# Nanobody substitutions against a Luteibacter DUF2845 domain-containing protein

Target sequence (possibly a single domain): MKTLRFAAFALAAMFAGHASAASTVRFGQQVLSVGDTEGKVYQVAGQPTRTRPIESDHGGYQGDRLDYDTGAKTVQVFVRDGRVTRIEEINN

Starting nanobody (both chains are numbered sequentially): QVQLVESGGGLVQAGGSLRLSCAASGFTSGIYRMWWYRQAPGKEREWVAAINFRRGRVWYADSVKGRFTISRDNAKNTVYLQMNSLKPEDTAVYYCNVQVQDSSGETLNYWGQGTQVTVSA

Here is the predicted structure of the unmutated complex.
């Protein structure tokens, strides 16, 4: 009797739909970091795909979220007072 | 309906100056930001300068720092780009983009038609 071998394929865990906080993100050959100026965001990443003002109960306007659709990911760059405060990456 | 009109482009010799205007009309709520972009033939559009209306902050691309100055006239809803010490490399169509907030709190961006700047050697 011949024994059949089944190849077991490991299912790759995929991180879909999760936002990941980062201290840096790369656009091409350049890097944005938390603390960078808003001008550097435009220089490195270009025109945002979308921009959203951030509002809070305590002080109203708290800065903006700049969205960059890069294909497989959306990079969200949060800016306040002219500086990057947070970077998040979301798998599309 | 928001409309944007760029003006002030033209032909100038290297070392010269031009002042571009971007006049916005038809907006109903606050303008958040304006950007200047430029595109030379056969090249990708590149960012030039930005102004944040809420804080009055301004930013410049490295290639234009010290030569270009962005300013605004709130009474006229107009943004200016003063371009000094112009170089042939500054030759491009210059576009403004205006970010405004709609009634839902989302932002919308509007592009102008562009104005040609030509800097001869």
């Amino acid at each position: 009797m011949k024994t059949l071998r089944f190849a077991a394929f490991a299912l790759a865990a995929m991180f879909a739909g999760h936002a990941s906080a980062a201290s840096t993100v790369r656009f091409g050959q350049q890097v944005l970091s938390v603390g960078d100026t808003e001008g550097k965001v435009y220089q490195v990443a270009g025109q945002p795909t979308r921009t959203r003002p951030i509002e809070s109960d305590h002080g109203g306007y708290q800065g903006d979220r700049l969205d960059y659709d890069t294909g497989a990911k959306t990079v969200q760059v949060f800016v306040r007072d002219g500086r990057v405060t947070r970077i998040e990456e979301i798998n599309n | 309906q928001v409309q944007l009109v760029e003006s002030g482009g033209g032909l100038v010799q290297a070392g010269g100056s031009l002042r571009l205007s971007c006049a916005a009309s038809g907006f109903t709520s606050g303008i958040y930001r304006m950007w200047w972009y430029r595109q030379a033939p056969g090249k990708e559009r590149e960012w030039v300068a930005a102004i944040n209306f809420r804080r009055g902050r301004v930013w410049y691309a490295d290639s234009v720092k010290g030569r270009f100055t962005i300013s605004r006239d709130n009474a006229k809803n107009t943004v200016y780009l003063q371009m000094n010490s112009l170089k042939p490399e500054d030759t491009a169509v210059y576009y403004c983009n205006v970010q405004v907030q709609d009634s839902s709190g989302e932002t919308l961006n509007y592009w102008g038609q562009g104005t040609q700047v030509t800097v001869s050697a």

All structures and effects here come from a prediction model, not from measurement, and real binding may differ.

## N52I

Asn52 in the nanobody's CDR2 only grazes target Glu38 and Tyr61. With isoleucine there, predicted binding is essentially unchanged. Ile52 is just as peripheral, brushing target Glu38 and Tyr42. The starting design remains the parent, the best design so far, on which each mutant is built.

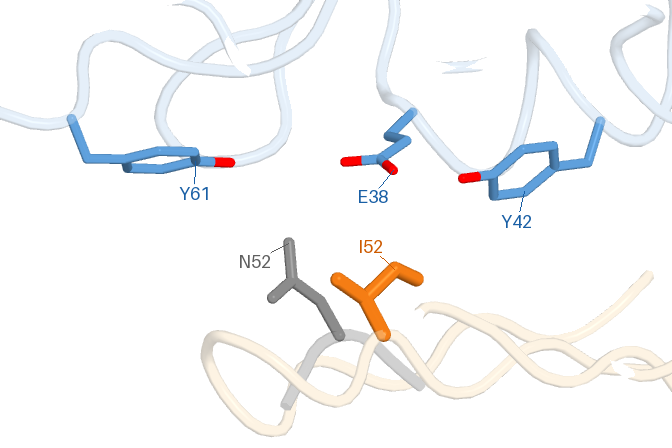
N52I beside target Glu38, Tyr42 and Tyr61, with the old side chain gray, the new one orange and target residues blue. Each close-up shows one of several predicted models, with close polar atoms joined by dashes; only those that persist from model to model count as bonds in the text.

## Q101M

Gln101 in CDR3 makes marginal contact with target Pro53. The methionine mutant is expected to be a stronger binder and becomes the parent. Met101 settles against Pro53, and nanobody Tyr32 gains packing against target Asp64. A flexible nonpolar side chain probably suits the proline ring better than an amide does.

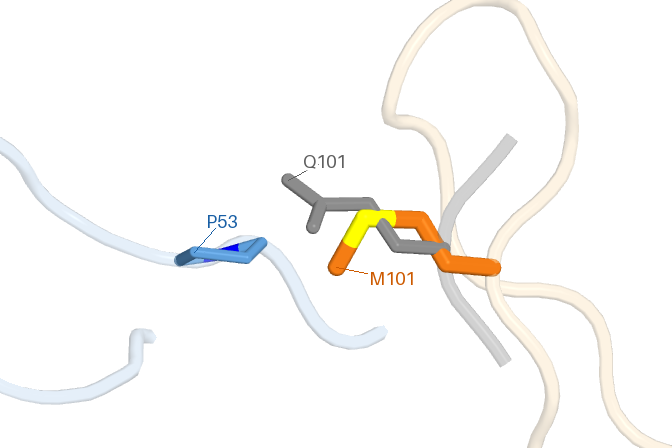
Q101M with target Pro53.

## N109Y

CDR3 Asn109 lightly touches target Gln47. Tyrosine greatly reduces predicted binding, so the parent stays. Tyr109 lies against target Gln47 and Thr49 and hydrogen-bonds to the Pro48 backbone, while nanobody Tyr32 loses its packing against target Asp64. These contacts do not explain so large a drop.

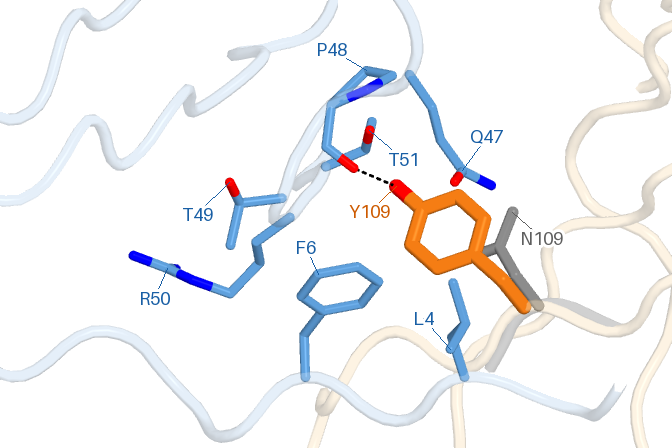
N109Y near target Gln47, Pro48 and Thr49, with the old binder laid onto the new pose.

## W59K

Trp59 in CDR2 covers Glu38 and Gly39 of a target helix. The lysine mutant is far inferior by the score and is dropped. Lys59 only skims target Glu38 and Gly82, forming no salt bridge, and nanobody Arg54 and Arg57 lose their packing. A broad ring likely fits the flat surface at a glycine better than a thin, charged chain.

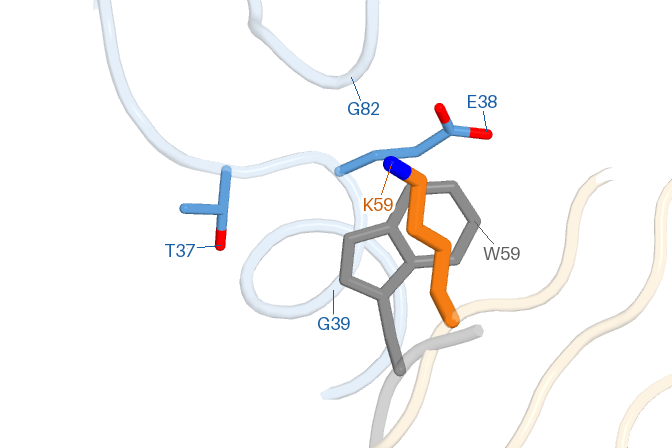
W59K with target Glu38, Gly39 and Gly82.

## N109P

Proline replaces nanobody Asn109, which sits at the fringe of target Gln47. Predicted binding falls sharply, and Asn109 is kept. Pro109 makes little contact with target Gln47 or Thr49, although other CDR3 residues gain polar contacts. Proline's rigid backbone may distort the loop.

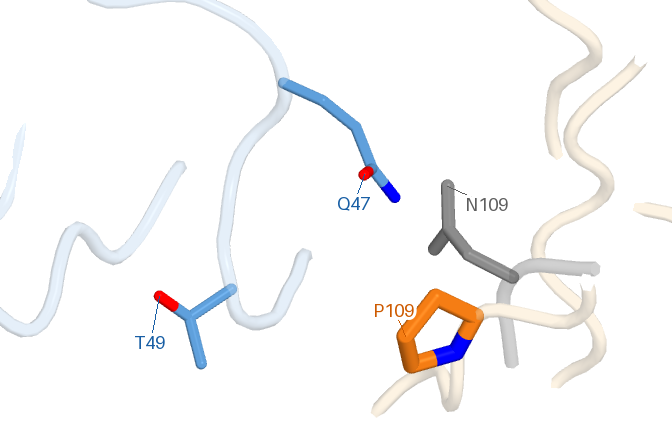
N109P with target Gln47 and Thr49.

## L108R

Leu108 in CDR3 has no consistent contact with the target. The arginine mutant is expected to be a weaker binder and is set aside. Arg108 does not engage the target either, but nanobody Tyr32 loses its hold on target Asp64, and nanobody Met101 leaves target Pro53. Leucine may help shape the loop that positions them.

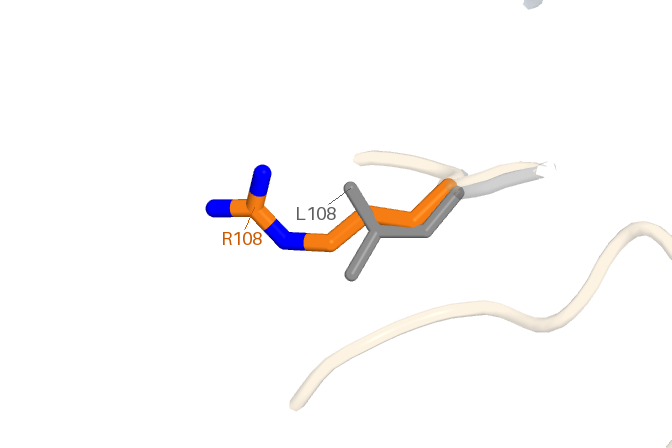
L108R, with no target residue close enough to draw.

## W35V

Trp35 in CDR1 rests against target Tyr42, Gln47 and Pro48. With valine, predicted binding is much reduced, and the parent is retained. The model cannot place this mutant on the target with confidence. Valine is presumably too small to span the surface that the indole ring covers.

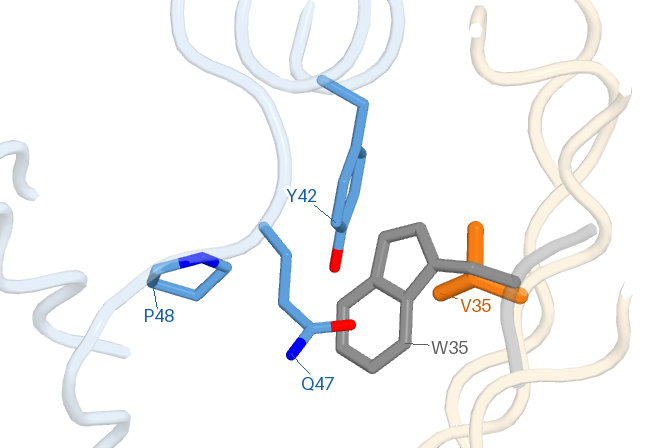
W35V with target Tyr42, Gln47 and Pro48.

## E106W

CDR3 Glu106 forms a salt bridge with target Arg52. The tryptophan mutant is inferior by the score and is not kept. Trp106 lies against target Arg50 and Arg52, but on this basic strand, ring packing apparently does not repay the lost charge pair.

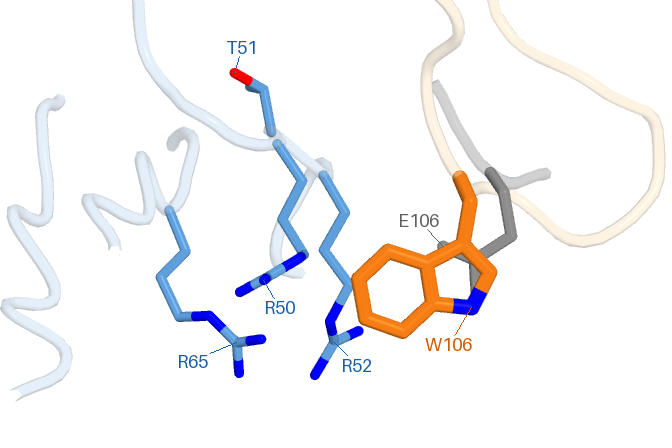
E106W with target Arg50 and Arg52.

## Y32W and N97R

CDR1 Tyr32 contacts target Pro53 and hydrogen-bonds to Asp64, while CDR3 Asn97 hydrogen-bonds to target Gln47. The double mutant is expected to be a far weaker binder and is discarded. No reliable binding arrangement emerges. Both replacements are bulkier and could crowd the interface, but their effects cannot be separated.

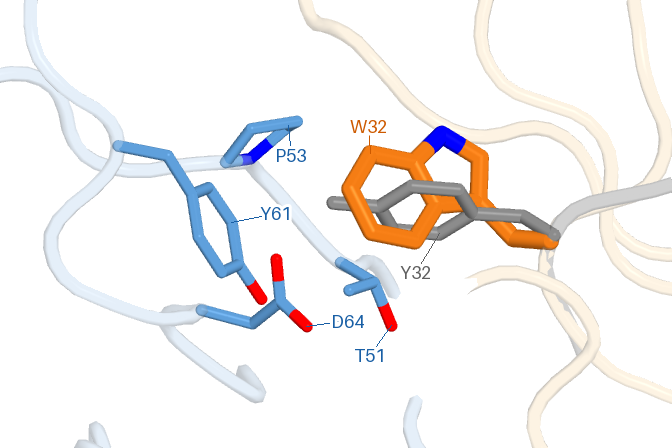
Y32W near target Pro53 and Asp64, with the mutant laid onto the earlier design's pose.

## W35I

Isoleucine takes the place of nanobody Trp35, the ring against target Tyr42, Gln47 and Pro48. Predicted binding drops steeply, so tryptophan stays. As with valine, the mutant's placement is uncertain, suggesting that this position needs a large, flat side chain as well as hydrophobicity.

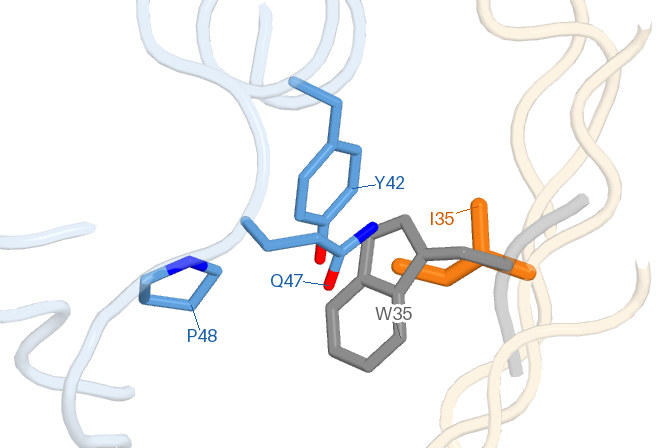
W35I with target Tyr42, Gln47 and Pro48.

## R55Q and T107K

In the parent, CDR2 Arg55 pairs with target Asp81, and CDR3 Thr107 lies against target Thr51, hydrogen-bonding to its backbone. Together the substitutions reduce predicted binding, and neither is adopted. Gln55 leans on target Tyr61, while Lys107 makes no lasting contact. Losing the strand hydrogen bond is a plausible cost, though neither substitution is tested alone.

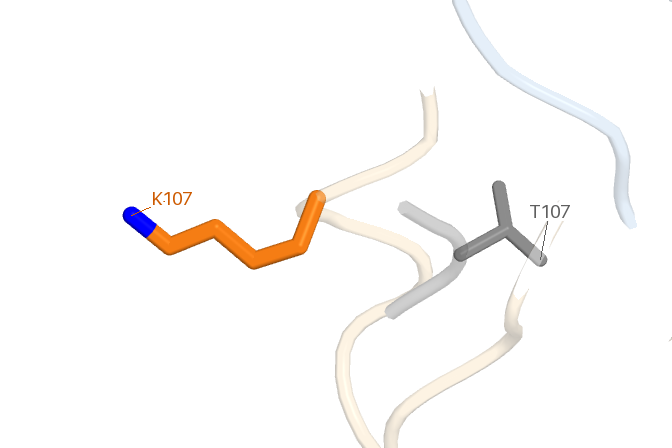
T107K, with the old binder laid onto the new pose and no target residue close enough to draw.

## R33Y and N109Y

CDR1 Arg33 forms salt bridges with target Glu38 and Asp64 and a hydrogen bond to Tyr42, while CDR3 Asn109 grazes target Gln47. This mutant is superior by the score, and both substitutions enter the parent.

Tyr33 hydrogen-bonds to target Glu38 and Tyr42 and sits against the Tyr42 ring. Tyr109 contacts target Gln47 and Pro48, again bonding to the Pro48 backbone. Since N109Y alone fares badly, R33Y makes the difference in that background, perhaps by letting the interface accommodate Tyr109. The effect of R33Y alone is unknown.

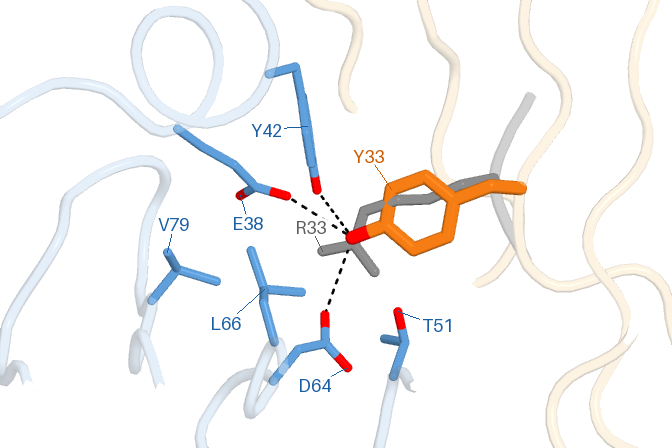
R33Y with target Glu38, Tyr42 and Asp64.

## R57E and Y109R

CDR2 Arg57 lies against target Asp81, and CDR3 Tyr109 against target Gln47 and Pro48. The mutant is expected to be a weaker binder, leaving the parent in place. Arg109 hydrogen-bonds to target Gln47 and the backbone of Pro48 and Thr49, but Glu57 brings negative charge close to target Glu38 and Asp81. Repulsion is a likely cause, although either substitution could contribute.

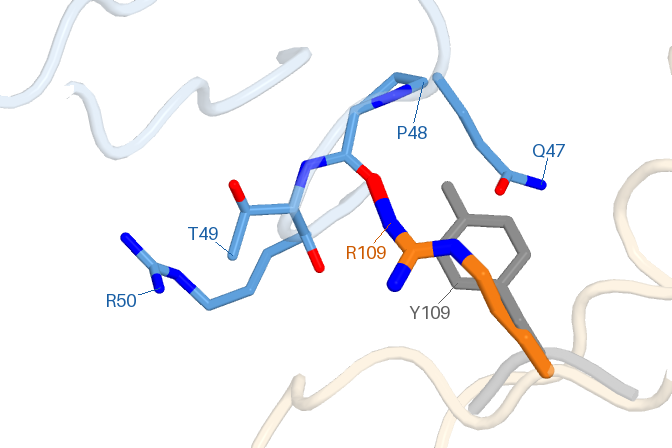
Y109R with target Gln47, Pro48 and Thr49.

## L108D

Aspartate replaces nanobody Leu108, which makes no regular target contact. Predicted binding is reduced, and leucine is retained. Asp108 also stays clear of the target, so contacts offer no explanation. With both charges disfavored, a structural role for leucine within the nanobody seems plausible.

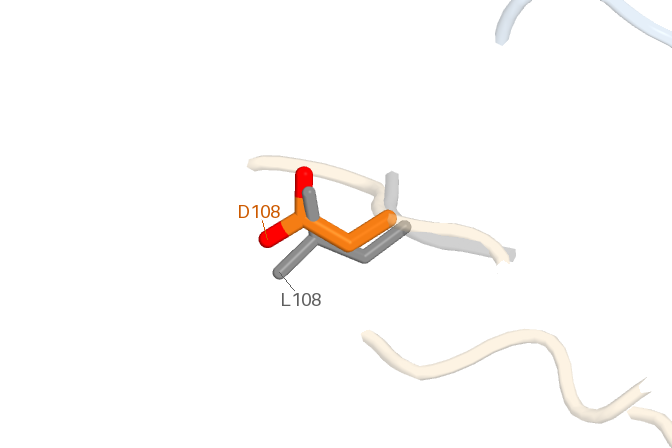
L108D, with no target residue near enough to show.

## R57Y and T107E

Nanobody Arg57 contacts target Asp81, while nanobody Thr107 touches target Arg50 and bonds to the Thr51 backbone. The double mutant is much inferior by the score and is dropped.

Tyr57 still meets Asp81, and Glu107 gains a salt bridge with target Arg52 but lacks the backbone bond. Nanobody Tyr33 also parts from target Tyr42, and nanobody Trp35 from target Gln47. The new charge pair may come at the cost of the central fit, though neither substitution can be singled out.

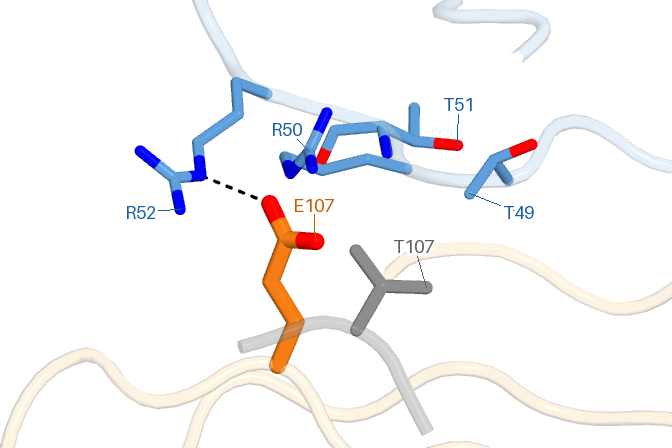
T107E with target Arg50, Thr51 and Arg52.

## R55N

In this parent, CDR2 Arg55 rests against target Tyr61, with no salt bridge to Asp81. Asparagine improves predicted binding and is carried forward. Asn55 keeps the Tyr61 contact, nanobody Asn52 gains a hydrogen bond to that residue, and nanobody Tyr32 regains packing against target Asp64, though nanobody Tyr33 loses packing against target Tyr42. The shorter side chain may let CDR2 settle better around Tyr61.

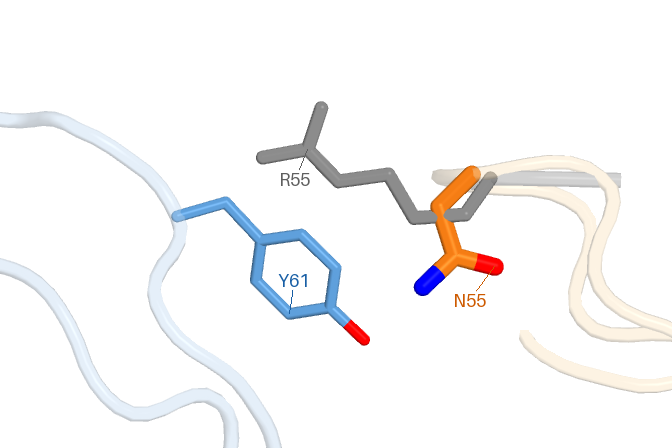
R55N with target Tyr61.

## Y109G

Nanobody Tyr109 lies against target Gln47 and hydrogen-bonds to the Pro48 backbone. The glycine mutant is inferior by the score, so tyrosine stays. Gly109 only brushes target Thr49, and the hydrogen bonds from nanobody Tyr33 to target Tyr42 and from nanobody Asn52 to target Tyr61 disappear. With Tyr33 present, Tyr109 appears to help steady the interface.

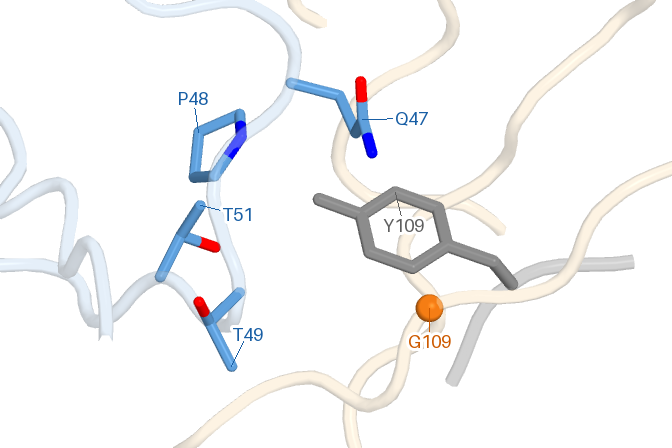
Y109G with target Gln47, Pro48 and Thr49.

## Final design

The best design carries R33Y, R55N, Q101M and N109Y. It is expected to be a much stronger binder than the starting nanobody, and its interface is modelled with confidence.

Final sequence: QVQLVESGGGLVQAGGSLRLSCAASGFTSGIYYMWWYRQAPGKEREWVAAINFRNGRVWYADSVKGRFTISRDNAKNTVYLQMNSLKPEDTAVYYCNVQVMDSSGETLYYWGQGTQVTVSA

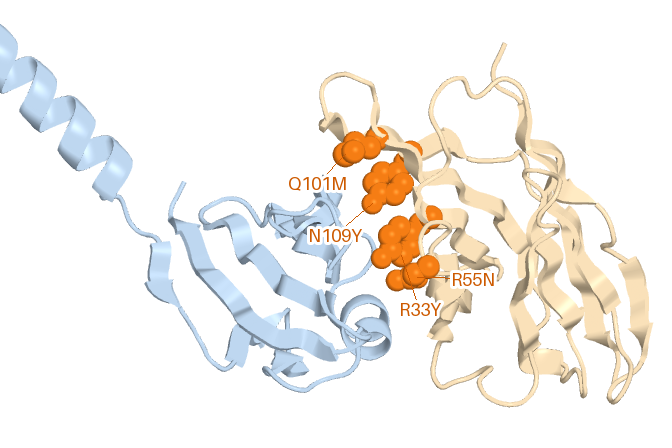
The final complex, with the target pale blue, the nanobody pale orange and side chains that differ from the start as orange spheres.

## What the target wants from a binder

The predictions favor large aromatic side chains over the target's helix and adjoining loop, from Glu38 to Pro48. Nanobody Trp35 and Trp59 are both costly to replace, and framework Trp47 and Tyr37 also cover this surface. Tyr33 and Tyr109 are favored as a pair, with Tyr33 hydrogen-bonding to target Glu38, Tyr42 and Asp64.

Along the target strand from Arg50 to Pro53, the preferred CDR3 offers nonpolar Met101 to Pro53, acidic Glu106 to Arg52 and Thr107 to the Thr51 backbone. In CDR2, small, polar Asn55 suits target Tyr61, and Arg57 remains beside target Asp81. Nanobody Tyr32 and Asn97 hydrogen-bond to target Asp64 and Gln47 respectively, and are best kept, although they are only tested together.

The predictions disfavor aliphatic replacements for nanobody Trp35, lysine at 59, a charge at 108, loss of the acid at 106, proline or glycine at 109, and Tyr109 alongside Arg33. An acid at 57 is also suspect. Extra contacts at a substituted position do not reliably improve predicted binding, so each substitution needs judging against the whole interface.